# Mutating an antibody Fv against an HNH domain-containing protein

The target is an HNH domain-containing protein from Xanthomonadaceae, possibly a single domain of it: MSNKRLKSLRIRAFHAQSGCCFYCDLPMWLALPNELGLIPRSARPYQCTAEHLIAKQDGGLDVPENIVAAHTRCNQGRHKRQGPAPSPDVFKQLVRKRLAMGRWWPTPPTGTHIGC

The starting Fv, its heavy (H:) and light (L:) chains each numbered sequentially: VH: EVQLVESGGGLVQPGGSLKLSCAASGFTFSSSTMNWVRQAPGKGLEWVARILNSYYSYDTYYADSVKDRFTISRDDSKNTAYLQMNNLKTEDTAVYYCARESSDIGGDFAYWGQGTLVTVSS VL: QTVVTQEPSLTVSPGGTVTLTCGSSTGAVGDDDLVNWVQQKPGQAPRGLIGSMRNRLSGTPARFSGSLLGGKAALTLSGVQPEDEAEYYCLLLGDDYDVFGGGTKLTVL

Predicted starting complex, target first:
């Protein structure tokens, strides 16, 4: 039940964001790696995931206003850190700063999504 | 296993030149940002130079202390980074380390070589 | 020219807790700043401990934690072990160049 809802929210967020990651604003793949010209072995970091703006452990719900689409890498990067995860806005600033320095993606996703 | 091995250090007179190499294995070198960091005897660490990967046009960055004298480069076909050091001065005496930024996040100096000693002395 | 400042030396008893700090001459260190912590034991090459202010790198023991404290980056060791005796460098990444602090010599007595 909640797994089906979360999958639906992920897809909704992906299309609402024109296939661009909430954090880094670069292309994601949704269904198949070949949407970004990737082979399956190396594609997982670029996959669209459902990102909770308010984490479940903090009372965040599986509802449209709390779910955005983000790369696997960006989602995991926010939650890898010791201690509380940074707020979505703080993490977006961190990702954008690192991206501008060439220090976020070793191989940036390439693809043509309008608005990326 | 990630491995970084520096070589090319030695004794050189002021005004001389040396070229250091950092041979890499155990990771995808061509996707990595590579750095040189040095440590003068009894002193702290000093960042020297950075070279980005091909997706970032191999852009290079240098500490002011070495700018216009040192050149960082890479050969992705050989999994090797280089540091060409020209017009060497006694203050360039140090152990030179290469360091790889983590491919998971970038900007994290996760892996270091064992270093190669450069001595600049009359 | 950015200067990164650390305590020159600190002493802690085995099992104790110690916090090392890292300040910048350009202003308060913020959550969006790129901070690494690097350990160097006598006679050894440096080893990365913490990246991205708080991210424990591979092989870093759980007793090491990174944080932001009063406008400075901080490295906290809880339950210090004798093998933690080392020099600890913070590294502040910049647009054009990166800057190491002077290092903190941690003595475990």
């Amino acid at each position: 039940m909640s797994n089906k809802r979360l999958k639906s929210l992920r897809i909704r967020a992906f299309h609402a964001q024109s296939g661009c990651c909430f954090y880094c604003d670069l292309p994601m793949w949704l269904a198949l790696p070949n949407e970004l010209g990737l082979i399956p072995r190396s594609a997982r970091p670029y996959q669209c995931t459902a990102e909770h703006l308010i984490a479940k452990q903090d009372g965040g719900l599986d509802v449209p206003e709390n779910i955005v689409a983000a790369h696997t890498r960006c989602n995991q990067g926010r939650h890898k850190r010791q201690g509380p995860a940074p707020s979505p806005d703080v993490f977006k600033q961190l990702v954008r700063k690192r991206l501008a320095m060439g220090r976020w993606w070793p191989t940036p996703p390439t693809g043509t999504h309008i608005g990326c | 296993e990630v491995q970084l091995v520096e070589s090319g250090g030695g004794l050189v007179q002021p005004g001389g030149s040396l070229k250091l190499s950092c041979a890499a294995s155990g990771f995808t070198f061509s996707s990595s940002t590579m750095n040189w960091v040095r440590q003068a005897p009894g002193k702290g660490l000093e960042w020297v130079a950075r070279i980005l990967n091909s997706y970032y046009s191999y852009d290079t960055y240098y500490a002011d202390s070495v700018k216009d004298r040192f050149t960082i480069s890479r050969d992705d076909s050989k999994n090797t980074a280089y540091l060409q050091m020209n017009n060497l001065k006694t203050e360039d005496t140090a152990v030179y380390y290469c360091a790889r930024e983590s491919s998971d996040i970038g900007g994290d100096f996760a892996y270091w070589g064992q270093g190669t000693l450069v001595t600049v002395s009359s | 020219q950015t200067v990164v400042t650390q305590e020159p030396s600190l002493t802690v008893s085995p099992g104790g807790t110690v916090t090392l700090t890292c300040g910048s001459s350009t202003g308060a260190v913020g959550d969006d700043d790129l901070v690494n912590w690097v350990q160097q034991k006598p006679g050894q090459a440096p080893r990365g401990l913490i990246g991205s202010m708080r991210n424990r790198l591979s092989g870093t023991p759980a007793r090491f934690s990174g944080s932001l404290l009063g406008g400075k980056a901080a490295l906290t060791l809880s339950g210090v072990q004798p093998e933690d005796e080392a020099e600890y460098y913070c590294l502040l990444l910049g647009d054009d160049y990166d800057v190491f602090g002077g290092g903190t010599k941690l003595t475990v007595l």

Every structure and outcome here is a computational prediction, untested by experiment.

## Step 1: L:L34I

Problem: What happens when L:L34I swaps a CDR-L1 leucine for its isomer?

Solution: Predicted binding is improved, and this becomes the working design. L:Ile34 rests against the target's Arg98 and Met101, just as leucine does. With the partners unchanged, a better fit of the β-branched shape is only an inference.

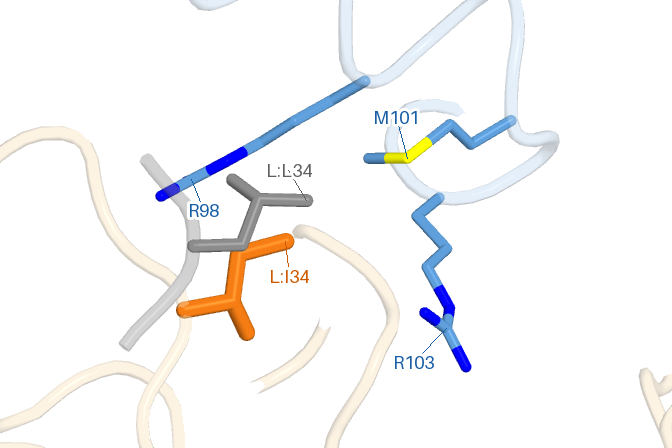
L:L34I beside target Arg98, Met101 and Arg103, with the old side chain gray, the new one orange and target residues blue. These views use one predicted model apiece and draw its polar contacts as dashes; a bond that most other predictions lack is treated as absent in the text.

## Step 2: H:R50L

Problem: How does the design fare when H:R50L removes a positive charge from CDR-H2?

Solution: It underperforms in silico, so H:Arg50 stays. That arginine lies against target Arg103 despite their like charges, whereas leucine hardly reaches it. H:Ile105 also loses contact with target Trp104. The packing may be worth more than the relief from repulsion.

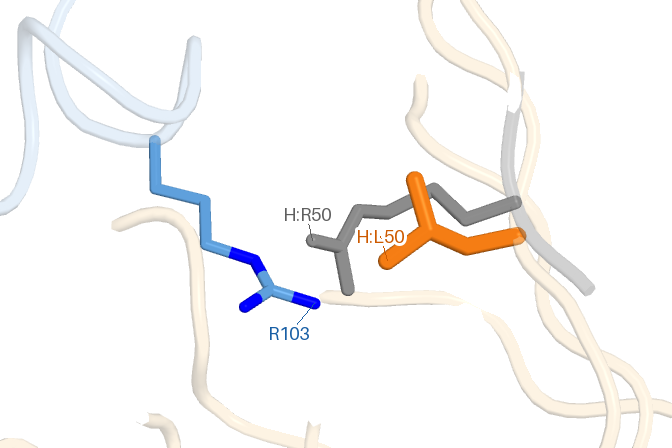
H:R50L beside target Arg103.

## Step 3: L:M53R

Problem: What comes of adding a positive charge to CDR-L2 with L:M53R?

Solution: A predicted gain, which is carried forward. Neither side chain holds a steady target contact, so the effect is presumably indirect. L:Asp31 now meets target Arg81 and hydrogen-bonds to the Gln82 backbone. CDR-H3 trades hydrogen bonds to target Arg73 and a salt bridge with Lys80 for packing between H:Ile105 and that arginine.

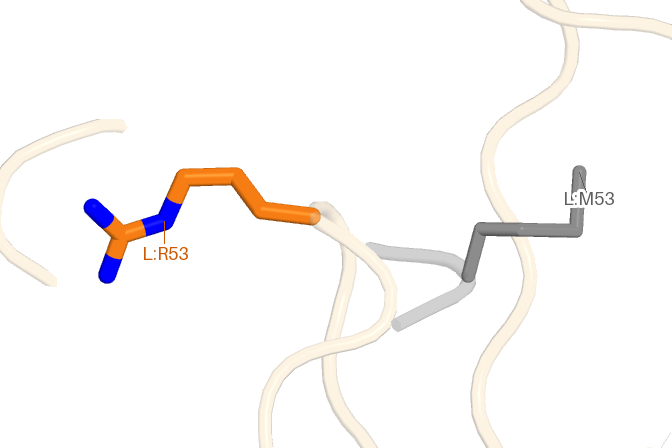
L:M53R, with the old binder laid onto the new pose and no target residue near enough to draw.

## Step 4: H:E101T + L:R54N

Problem: H:E101T + L:R54N neutralizes charges in CDR-H3 and CDR-L2. What follows?

Solution: Predicted binding is essentially unchanged, and neither mutation is kept. H:Thr101 gives up the salt bridge to target Arg103, and L:Asn54 loses a glancing contact with target Gln82. Arg103 also parts from H:Arg50 but gains a hydrogen bond to the L:Gly94 backbone, which may compensate.

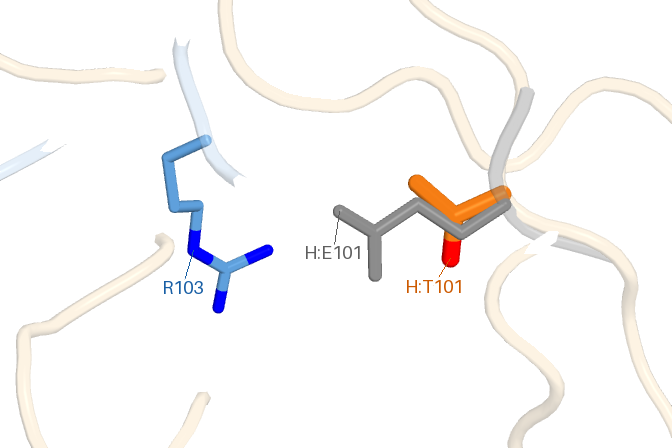
H:E101T beside target Arg103.

## Step 5: L:R54S

Problem: What about L:R54S alone, placing a small polar residue in CDR-L2?

Solution: The predicted effect is about neutral, and the working design stands. L:Arg54 only grazes target Gln82, so serine probably has little to lose. A new hydrogen bond from the H:Ser31 backbone to target Thr107 brings no evident benefit.

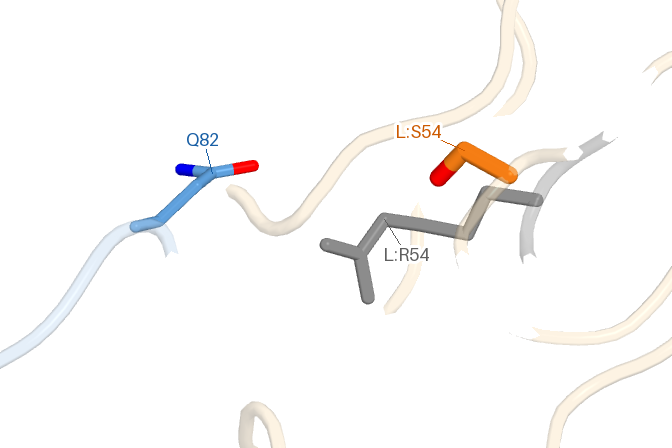
L:R54S beside target Gln82.

## Step 6: H:Y55V + H:S103R

Problem: H:Y55V + H:S103R removes a ring from CDR-H2 and adds a charge to CDR-H3. Which way does it go?

Solution: The pair performs about the same in silico and is set aside. H:Val55 preserves the contact with target Pro108, suggesting that a smaller hydrophobic group can serve. H:Arg103 merely brushes target Pro106 and Thr107, little more than serine does.

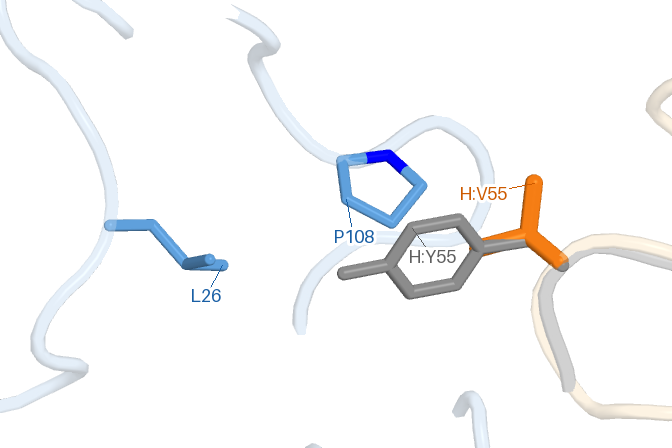
H:Y55V with target Leu26 and Pro108.

## Step 7: H:N35E

Problem: What does an acid in CDR-H1, introduced by H:N35E, do?

Solution: The variant is predicted to bind more weakly and is dropped. H:Glu35 forms a salt bridge with target Arg103, which asparagine scarcely touches, so the contacts do not explain the loss. Stripping water from the carboxylate may cost more than the bridge repays.

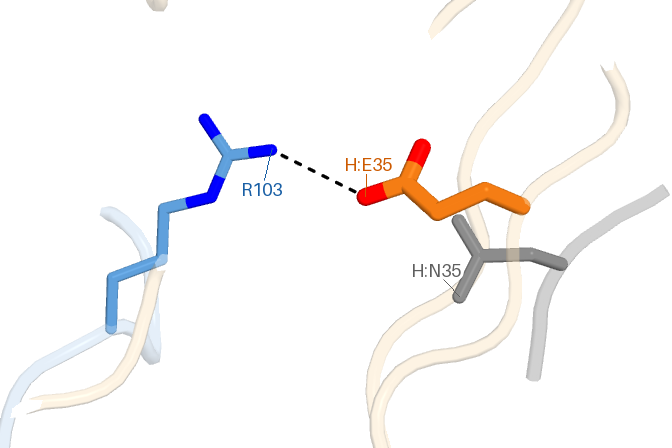
H:N35E beside target Arg103.

## Step 8: H:L52S

Problem: What results when H:L52S makes a CDR-H2 side chain small and polar?

Solution: A large predicted loss, so H:Leu52 remains. Leucine lightly touches target Met101 and Gly102, while serine has no steady partner. Farther away, L:Asp31 exchanges its hydrogen bonds to the target's Gln82 and Gly83 backbone for a salt bridge with Arg81. Leucine may support the interface more than its slight contacts suggest.

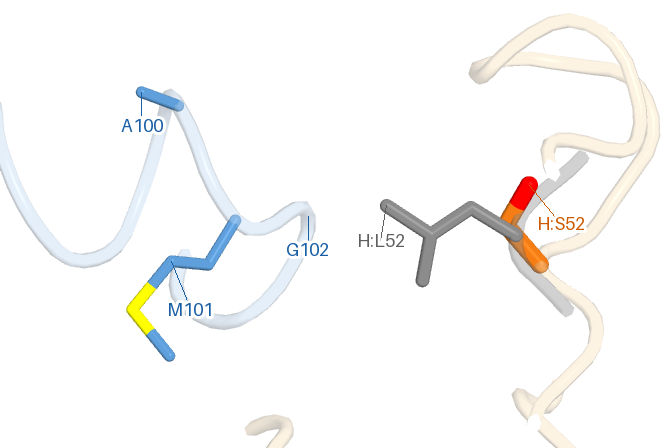
H:L52S with target Ala100, Met101 and Gly102.

## Step 9: H:S103V

Problem: How does a hydrophobic replacement in CDR-H3, H:S103V, perform?

Solution: Predicted binding is reduced, and serine is retained. Where H:Ser103 skims target Pro106, valine presses against target Arg103, Trp105 and Pro106. However, the pose shifts, breaking the hydrogen bonds of L:Asp31 and the salt bridge from L:Asp32 to target Arg81. Those losses plausibly outweigh the local packing.

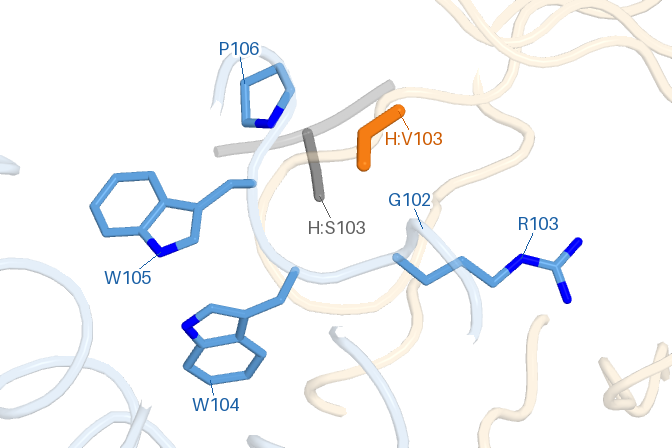
H:S103V with target Arg103, Trp105 and Pro106, the old binder laid onto the new pose.

## Step 10: H:G106F

Problem: What if H:G106F replaces a CDR-H3 glycine with an aromatic residue?

Solution: The predicted effect is negative, and glycine stays. H:Phe106 lies against target Arg73 and Trp104, whereas glycine only grazes target Pro106, but L:Leu68 loses its packing with target Gln82. The loop may also need the backbone freedom of glycine.

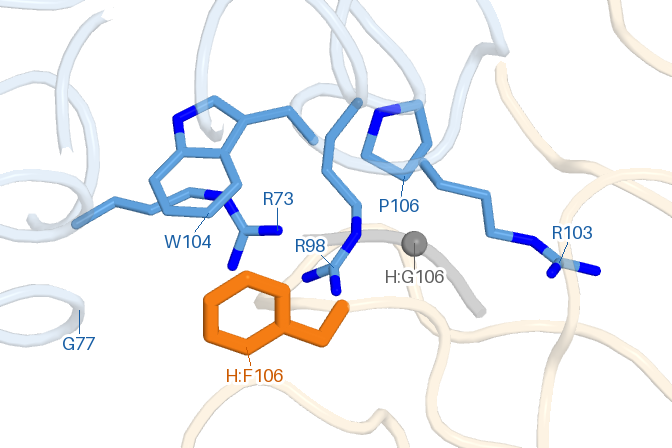
H:G106F with target Arg73, Trp104 and Pro106.

## Step 11: H:D104T + H:I105F

Problem: H:D104T + H:I105F removes a charge and adds a ring in CDR-H3. What is the effect?

Solution: The variant is predicted to bind more tightly, and both mutations enter the working design. H:Thr104 settles against target Pro45 and Tyr46, replacing the marginal contacts of aspartate. H:Phe105 keeps isoleucine's contact with target Arg73 and adds Pro45 and Trp105. Less polar side chains seem to suit this patch of rings, though neither mutation can be credited alone.

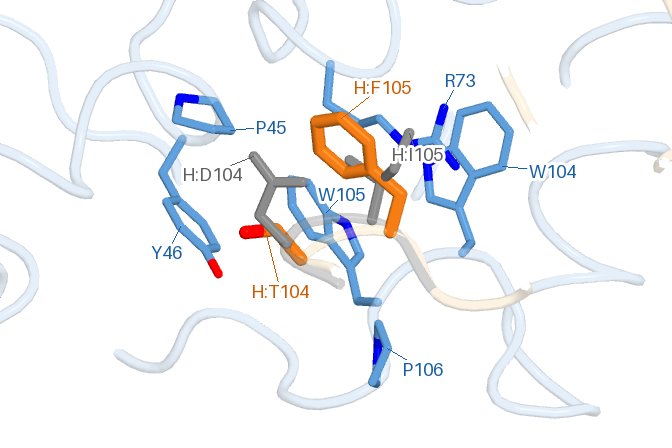
H:D104T + H:I105F with target Pro45, Tyr46, Arg73 and Trp105.

## Step 12: H:R50Y

Problem: How does H:R50Y, which puts a tyrosine into CDR-H2, compare?

Solution: It underperforms badly in silico and is discarded. H:Tyr50 still lies against target Arg103, without the like charge, and hydrogen-bonds to the target's Met101 backbone. H:Thr104 loses target Tyr46, but the contacts hardly explain so large a drop. Since both leucine and tyrosine fall short, arginine probably supplies more than packing.

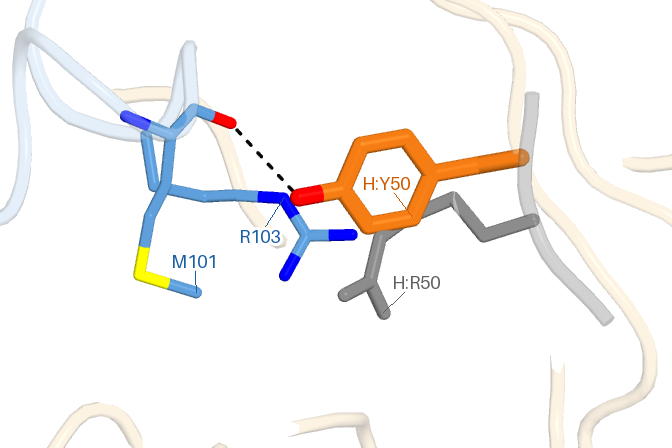
H:R50Y with target Met101 and Arg103.

## Step 13: H:F105Q + L:D98R

Problem: H:F105Q + L:D98R makes CDR-H3 more polar and reverses a CDR-L3 charge. What happens?

Solution: Predicted binding is sharply reduced, and neither is kept. H:Gln105 holds target Arg73 but lacks the ring's contacts with Pro45 and Trp105. L:Arg98 puts a like charge where a salt bridge to target Arg103 stood, and the bridge from H:Glu101 also disappears. Either mutation could be responsible.

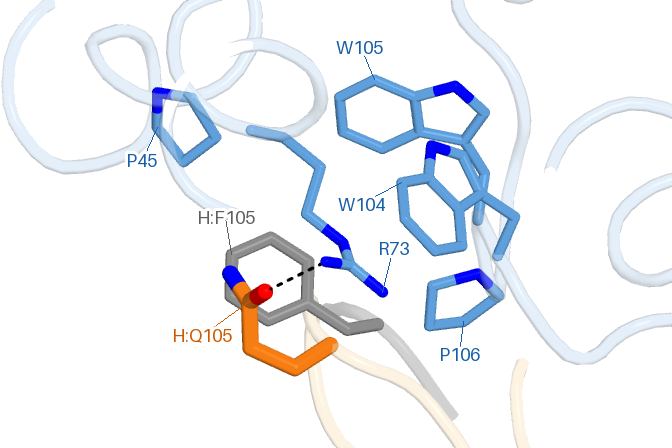
H:F105Q with target Pro45, Arg73 and Trp105.

## Step 14: H:L52Y + L:D31Y

Problem: What do tyrosines in CDR-H2 and CDR-L1, from H:L52Y + L:D31Y, bring?

Solution: The predicted effect is strongly negative, leaving the working design as it is. H:Tyr52 engages target Met101 and Gly102 more closely than leucine. L:Tyr31 reaches target Arg81, Pro86 and Val90 but abandons aspartate's hydrogen bonds to the Gln82 and Gly83 backbone. CDR-H3 also loses target Pro45 and Tyr46, so the new contacts apparently come at the expense of better ones.

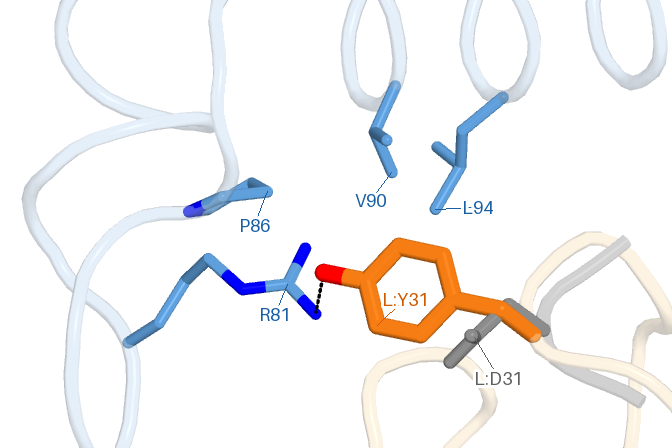
L:D31Y with target Arg81, Pro86 and Val90, the old binder laid onto the new pose.

## Step 15: L:D31Y + L:G94E

Problem: L:D31Y + L:G94E pairs that CDR-L1 tyrosine with an acid in CDR-L3. How does it fare?

Solution: It is predicted to bind far more weakly and is dropped. L:Tyr31 leans on target Arg81 and Pro86, again without the backbone hydrogen bonds, and L:Asp32 loses its salt bridge. L:Glu94, like glycine, scarcely meets target Arg103. The shared tyrosine is a likely cause, though it is not tested alone.

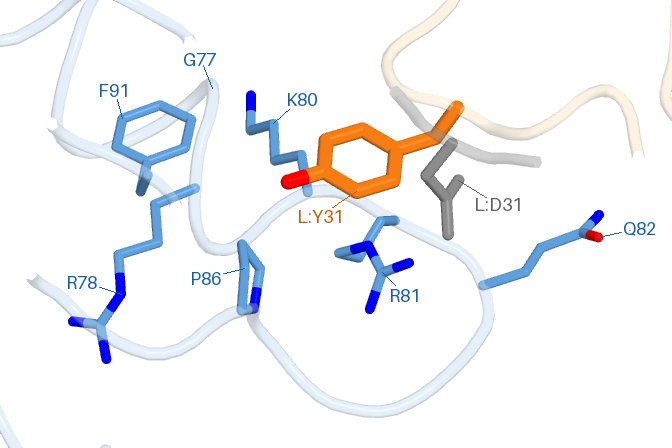
L:D31Y with target Arg81, Gln82 and Pro86.

## Step 16: L:D95P + L:D98S

Problem: What follows when L:D95P + L:D98S replaces two CDR-L3 aspartates?

Solution: A large predicted loss, so both aspartates stay. L:Pro95 touches target Met101 instead of bridging to Lys97, and L:Ser98 gives up the bridge to target Arg103. The pose shifts, and CDR-H3 loses target Pro45 and Tyr46. One or both acids probably help orient the binder.

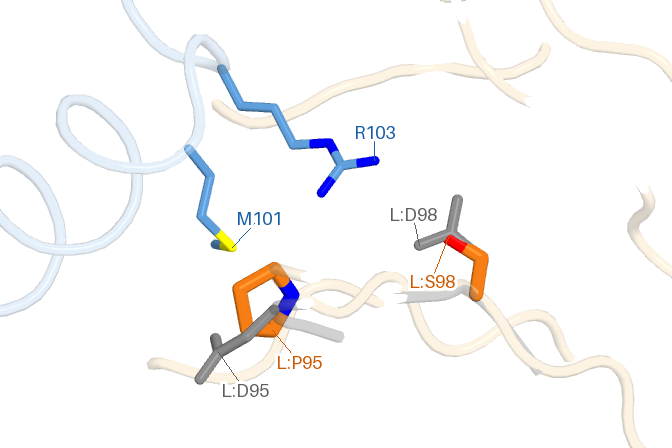
L:D95P + L:D98S with target Met101 and Arg103, the old binder laid onto the new pose.

## Step 17: H:S31D

Problem: What does H:S31D, a negative charge in CDR-H1, change?

Solution: Predicted binding stays about level, and the mutation is not adopted. Aspartate, like serine, only skims target Pro106 and Thr107, neither of which offers a charge partner. H:Tyr55 gains target Thr107 while H:Thr104 loses target Tyr46, changes that may cancel.

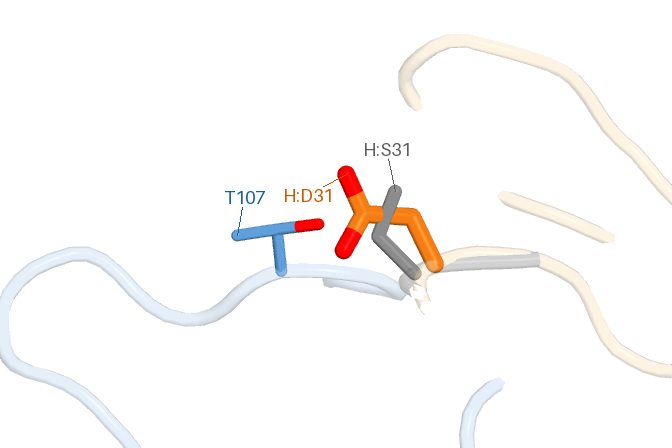
H:S31D beside target Thr107.

## What this target wants

The best design carries L:L34I + L:M53R + H:D104T + H:I105F. It far outperforms the start in silico, with a confidently predicted interface.

Its sequence: VH: EVQLVESGGGLVQPGGSLKLSCAASGFTFSSSTMNWVRQAPGKGLEWVARILNSYYSYDTYYADSVKDRFTISRDDSKNTAYLQMNNLKTEDTAVYYCARESSTFGGDFAYWGQGTLVTVSS VL: QTVVTQEPSLTVSPGGTVTLTCGSSTGAVGDDDIVNWVQQKPGQAPRGLIGSRRNRLSGTPARFSGSLLGGKAALTLSGVQPEDEAEYYCLLLGDDYDVFGGGTKLTVL

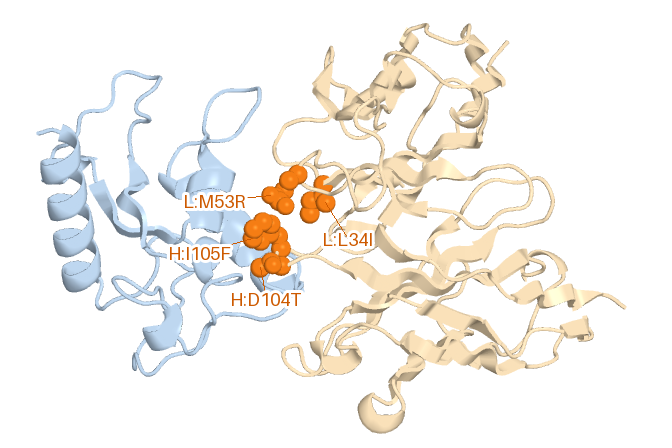
The whole final complex, with the target pale blue, the binder pale orange and side chains that differ from the start as orange spheres.

The predictions favor well-placed acids facing the target's basic residues: L:Asp32 with Arg81, L:Asp95 with Lys97, and L:Asp98 and H:Glu101 with Arg103, although the glutamate appears replaceable. L:Asp31 adds hydrogen bonds to the target backbone at Gln82 and Gly83.

Against the target's prolines and aromatics, they favor uncharged packing. H:Thr104 and H:Phe105 together cover Pro45, Tyr46 and Trp105, while H:Tyr55 and H:Tyr56 meet Pro108. They also prefer isoleucine at L:34 against target Arg98, arginine at H:50 despite the neighboring like charge, and two residues with little direct contact, H:Leu52 and L:Arg53.

They disfavor an extra acid at H:35, valine at H:103, phenylalanine at H:106, the joint replacement of L:Asp95 and L:Asp98, and probably tyrosine at L:31. Most of these create a new contact and still lower predicted binding, so each local gain needs weighing against what the rest of the interface gives up.